# Nanobody design against a Bacillaceae DUF4288 protein

The target was a DUF4288 domain-containing protein from Bacillaceae.

Target sequence: MTIYLIQFEAIPHTDNPESEECVGAFVNCWVKSTNTKLALNKAKKYVNNQGWEVISIEDQFIASRDMYLGETEEDEELLESFDKAMREGISAFFYKYEEYEDLDENESDIIH

Starting nanobody, numbered sequentially along the chain: QVQLVESGGGLVQVGGSLRLSCVVSGSNFRLSPVGWYRQAPGKRREMVADIFTDRFKRYAGSVKGRFTISRDNAKKTSYLQMNNVKPEDTGVYYCRLMREDDYWGQGTQVTVSS

Co-folded model of the target and the binder:
Amino acid sequence: MTIYLIQFEAIPHTDNPESEECVGAFVNCWVKSTNTKLALNKAKKYVNNQGWEVISIEDQFIASRDMYLGETEEDEELLESFDKAMREGISAFFYKYEEYEDLDENESDIIH
Amino acid sequence: QVQLVESGGGLVQVGGSLRLSCVVSGSNFRLSPVGWYRQAPGKRREMVADIFTDRFKRYAGSVKGRFTISRDNAKKTSYLQMNNVKPEDTGVYYCRLMREDDYWGQGTQVTVSS
């Protein structure tokens, strides 16, 4: 069994309370699996059960614990996520983002 | 201790180009999204661009097509390439390392002159 790190964008379901506070998230998802295809399917199911939908898959690669120990400072948040995947088979860290604060510049560009 | 240092700001003429850099130390840079924000005088700080992976980038509508965000994980650096700058691009530009508790740089001034 290998730990795969899958990086994707997800949006909250309309009935997820998070939909009132954010419009989406960047997600790191650590998955214990035998291959990348199964890992991706597990990740999608895992976040869906938490009220999120995967909308874009950005990267997938094999992760190892030493990726979090060779830096200038150990990142306890990410290391705990990795270790949770080792114990429980899967974990995810959501970097949530809110709606843009300025006026809709896309609407202005479209008018032109 | 996590530190973010922006550089590359300055005076640029309308229609010109400028490249900003954000060097991050004391953190696992590779797995964290980086954002660029700006604040003009009298306005709230606003998102300009974020990058998660080299292939996953977001842009504010006002800069899409003119600005490009990138990252070099080996150098723990994010870049914001600003092309075809406009007067409304004037402000202090900040980088943000996205964590449970966000980290911010001190900012670098960009002034667009006509």

All structures and changes in binding described here were computed, and none was measured.

Round 1. P33N and F56S were made together in the starting binder. Pro33 in CDR1 had rested on the target's Phe26 and Tyr95, and Phe56 in CDR2 on its Phe8, Glu9, Phe26 and Glu58. Predicted binding was far weaker, with no reliable placement on the target. Losing two nonpolar contacts around Phe26 may explain this, though the swaps' effects could not be separated.

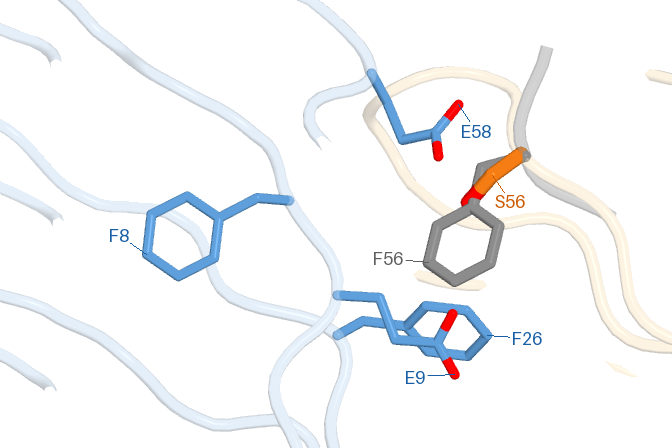
F56S overlaid on the earlier pose, with the old side chain gray, the new one orange and target Phe8, Glu9, Phe26 and Glu58 blue. Here and below, any dashes link polar atoms that lie close in one sampled model; the text goes by what most predictions agree on, which may be fewer bonds.

Round 2. F52I replaced a CDR2 ring that lay against the target's strand residues Gln7, Phe26, Val27 and Asn28. The variant ranked far lower and yielded no trustworthy complex. Isoleucine is also hydrophobic, so the flat aromatic shape probably mattered.

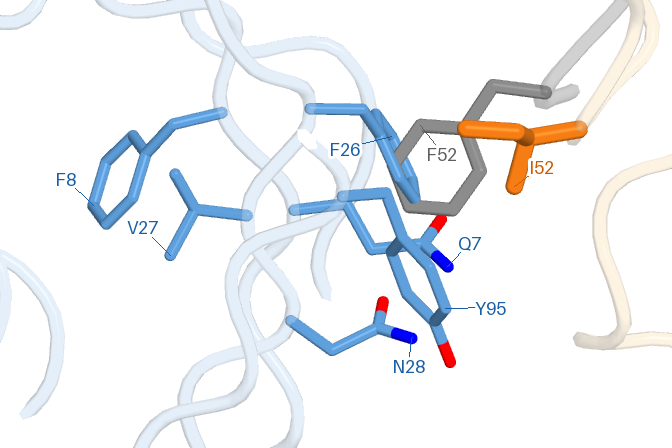
F52I beside target Gln7, Phe26, Val27 and Asn28.

Round 3. F56R and R58M changed two CDR2 positions. Phe56 had covered target Phe8, Glu9, Phe26 and Glu58, while Arg58 had touched Phe26 and Tyr97 and hydrogen-bonded to Tyr100. The pair was predicted to bind far worse, and its pose was uncertain. Either the new charge at 56 or the lost bond at 58 could have contributed.

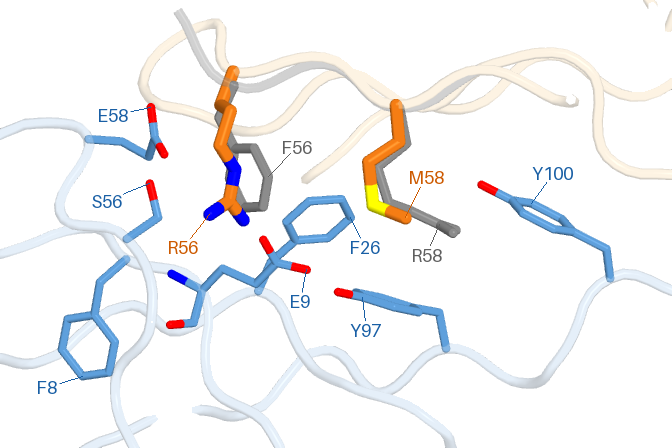
F56R and R58M overlaid on the earlier pose, near target Phe26, Glu58, Tyr97 and Tyr100.

Round 4. N28T altered a CDR1 asparagine that hydrogen-bonded to the backbone of target Met67 and touched Leu78. The ranking hardly moved, and the starting design remained the running best. Threonine bonded to target Asp75 instead, apparently an even trade of polar contacts.

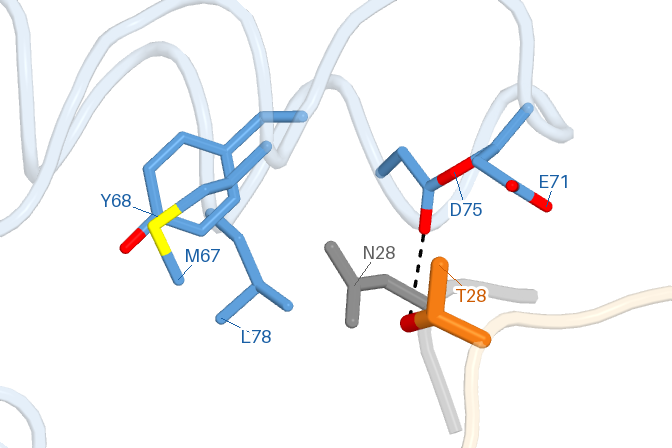
N28T near target Met67, Asp75 and Leu78.

Round 5. F56L put leucine in place of the CDR2 ring lying on target Phe8, Glu9, Phe26 and Glu58. Predicted binding was stronger, and this became the running best. Leucine nestled against the target's Phe8, Ser56 and Glu58. A smaller nonpolar side chain may fit this strand surface more comfortably, although the contacts alone did not explain the gain.

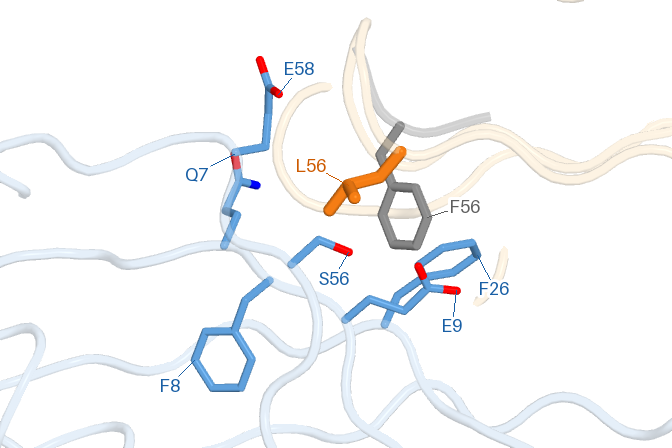
F56L among target Phe8, Phe26, Ser56 and Glu58.

Round 6. R99S shortened a CDR3 arginine that, in the running best, leaned on target Glu74. The variant ranked about level and was set aside. Serine only grazed target Glu74 and Tyr95, suggesting that arginine contributed little in this pose.

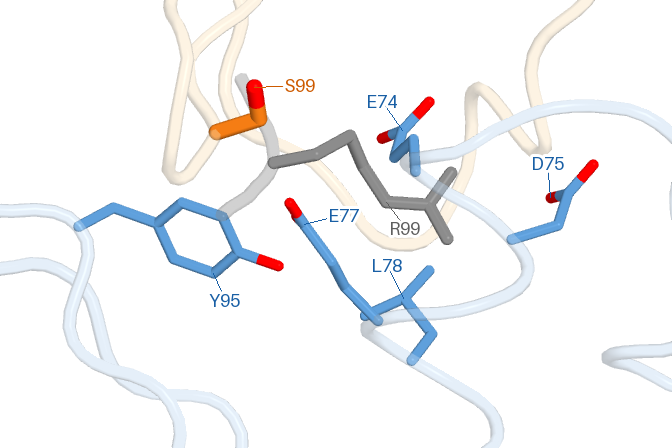
R99S near target Glu74, Asp75 and Tyr95.

Round 7. M98F introduced a ring where CDR3's Met98 met target Tyr95. Predicted binding was essentially unchanged, so methionine stayed. Phenylalanine made the same contact, and either nonpolar side chain seemed adequate.

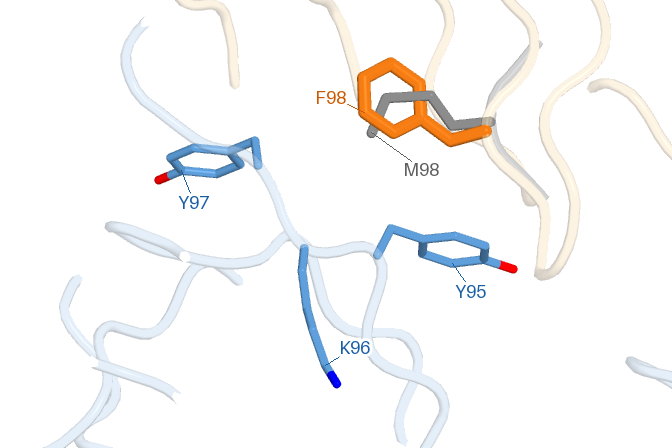
M98F beside target Tyr95, Lys96 and Tyr97.

Round 8. Y103Q changed a CDR3 tyrosine with no lasting contact with the target. It performed about the same in silico and was not kept. Glutamine made no consistent contact either, as might be expected at the edge of an interface.

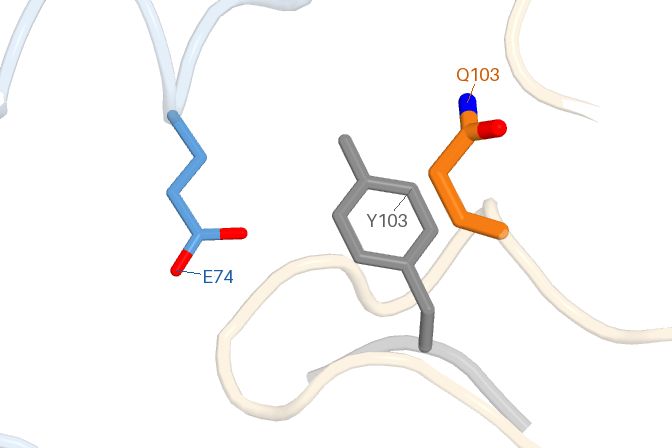
Y103Q with target Glu74.

Round 9. N28F and L31Q both fell in CDR1. Binder Asn28 had bonded to the backbone of target Met67 and touched Leu78. Leu31 had packed against target Leu5, Tyr68 and Leu78, with a backbone hydrogen bond to the target's Asn28. The pair outperformed the running best in silico and replaced it. Phe28 lay on target Tyr68, Asp75 and Leu78. Gln31 kept the backbone bond, touched target Leu5, Phe61 and Tyr68, and hydrogen-bonded to Tyr68. A ring on the helical patch and an added polar bond may both have helped, but neither swap was tested alone.

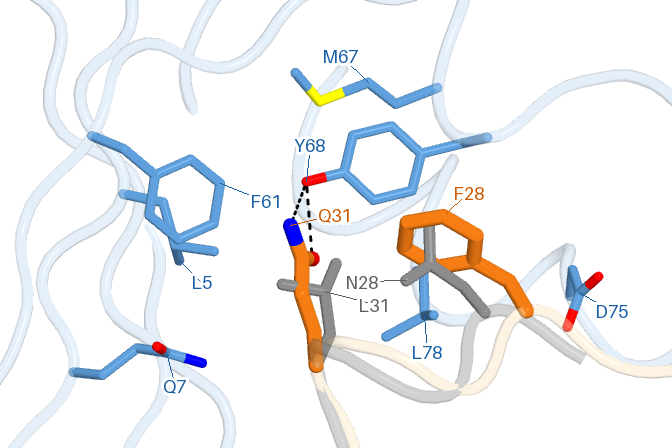
N28F and L31Q among target Leu5, Phe61, Tyr68, Asp75 and Leu78.

Round 10. F52S cut back the CDR2 ring covering target Gln7, Phe26, Val27 and Asn28. By the model, the variant was far less likely to bind, and no dependable pose emerged. Serine was presumably too small and polar to cover that surface.

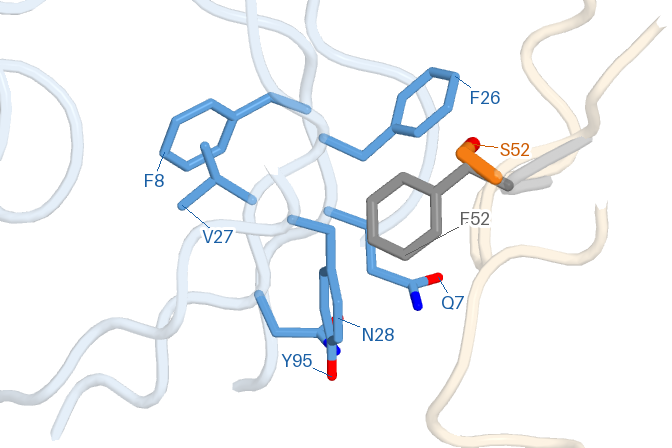
F52S overlaid on the earlier pose, near target Gln7, Phe26, Val27 and Asn28.

Round 11. F52K substituted a flexible, charged chain for the same ring on target Gln7 and Phe26 through Asn28. It ranked far below the running best. The binder shifted, and lysine touched target Phe26 and Tyr97. Binder Arg30 gained a salt bridge to target Asp59, but CDR2 lost contacts with target Gln7, Phe8 and Phe26. The ring had probably held this loop in place.

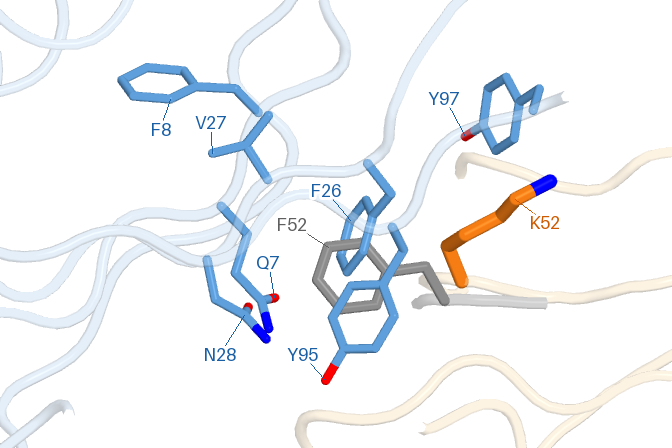
F52K near target Gln7, Phe26, Asn28 and Tyr97.

Round 12. G26R and F52R added two arginines. CDR1's Gly26 had only brushed target Thr72, while Phe52 had covered target Gln7, Phe26, Val27 and Asn28. Predicted binding fell steeply, and the model could not place the binder with confidence. Given the earlier swaps at 52, losing the ring was probably enough, leaving the effect of G26R unknown.

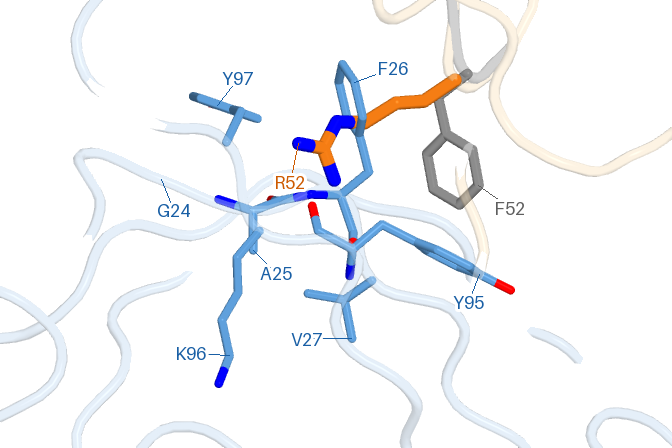
F52R overlaid on the earlier pose, near target Phe26, Val27, Tyr95 and Tyr97.

Round 13. Y103F removed the hydroxyl from the CDR3 tyrosine that had no regular target partner. There was no appreciable change in rank, and tyrosine was retained. Phenylalanine just skimmed target Glu74, again suggesting a peripheral position.

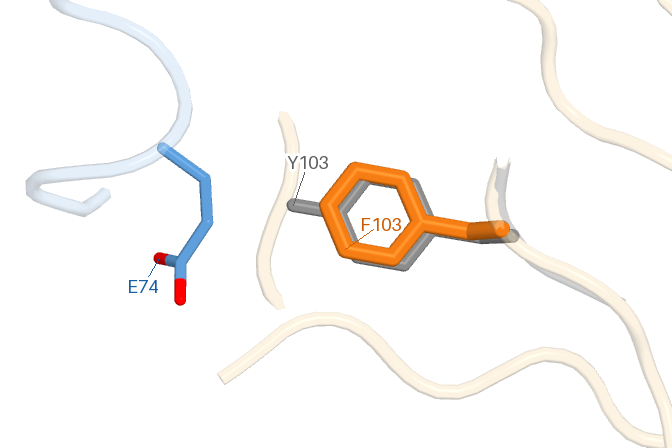
Y103F with target Glu74.

Round 14. R99L replaced the CDR3 arginine, which by now formed a salt bridge with target Asp75 and touched Glu77. The variant was predicted to bind worse and was dropped. Leucine lay against target Glu74, and both that bridge and one from binder Arg55 to target Glu58 disappeared. A nonpolar group may suit this acidic stretch poorly. Serine had been tolerated in an earlier design, so the charge may matter only in some poses.

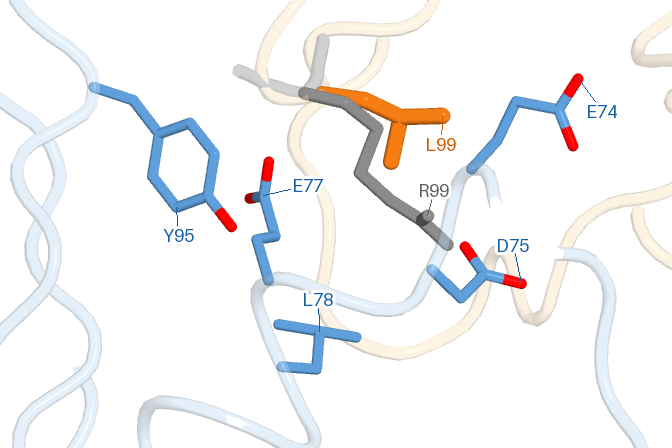
R99L near target Glu74, Asp75 and Glu77.

Round 15. E100K reversed a charge in CDR3. Binder Glu100 had touched target Phe93 and made a backbone hydrogen bond to Glu77, with the two negative side chains close together. The variant ranked higher and became the running best. Lysine kept the bond and lay against both residues, without a salt bridge. Relief of repulsion was a likely cause, but the pose also shifted. Binder Gln1 and Gln31 gained backbone bonds to target Glu73 and Gln7, respectively, while CDR2 lost some contacts.

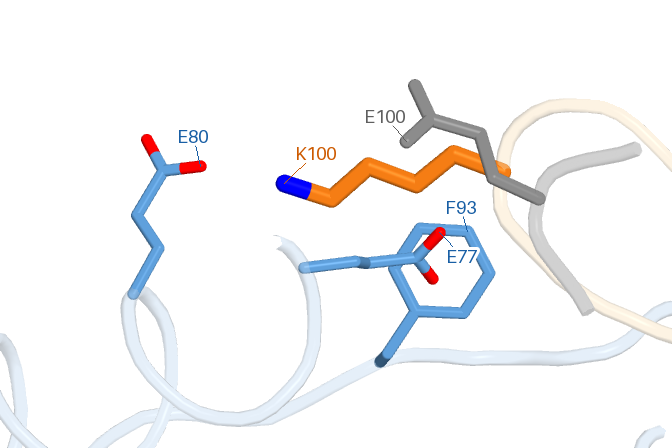
E100K beside target Glu77, Glu80 and Phe93.

Round 16. L56R put a charge where CDR2's leucine now touched target Glu9, Phe26 and Glu58. The swap underperformed by a wide margin in silico, gave no credible pose and was discarded. Despite the neighboring glutamates, this site seemed to favor nonpolar packing, which suggests that arginine at 56 could also account for round 3.

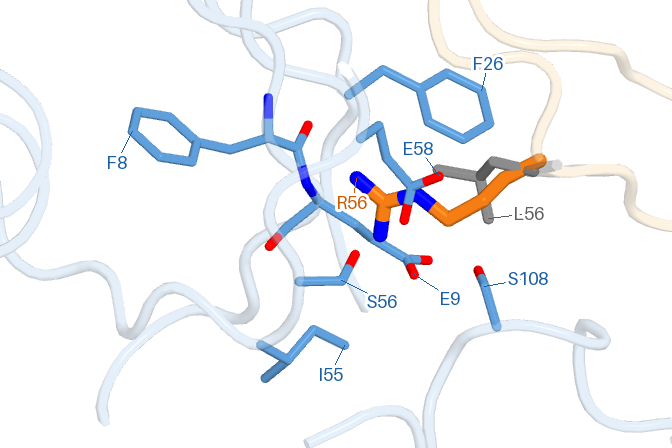
L56R overlaid on the earlier pose, near target Glu9, Phe26 and Glu58.

The best design came from round 15 and carried N28F, L31Q, F56L and E100K. It was predicted to bind far better than the start, with a confidently modelled interface.

Final sequence: QVQLVESGGGLVQVGGSLRLSCVVSGSFFRQSPVGWYRQAPGKRREMVADIFTDRLKRYAGSVKGRFTISRDNAKKTSYLQMNNVKPEDTGVYYCRLMRKDDYWGQGTQVTVSS

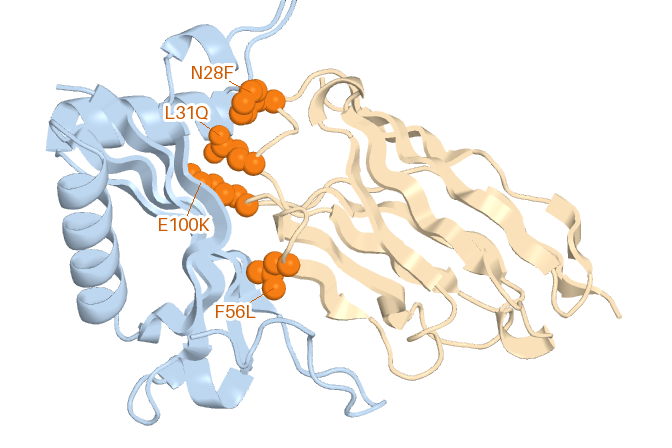
The final complex, with the target pale blue, the binder pale orange and side chains that differ from the start as orange spheres.

On the target's strands, the predictions favored nonpolar cover around Phe26. Binder position 52 needed its phenylalanine, and 56 did best with leucine. Binder Pro33 and Arg58 also touched Phe26, but neither was changed alone, so their importance remained uncertain.

Around the target's Tyr68 and Leu78, the model preferred the binder's Phe28 and Gln31 as a pair, supplying a ring and a hydrogen-bonding amide. Beside the acidic Asp75 and Glu77, it favored arginine over leucine at binder position 99, and lysine over glutamate at 100. Position 98 accepted either methionine or phenylalanine, and 103 mattered little.

The predictions argued against replacing the ring at 52 with an aliphatic, small polar or charged side chain, and against leaving an acid facing target Glu77. They also disfavored arginine at 56, so nearby target acids were not enough to justify a positive charge at a packing site.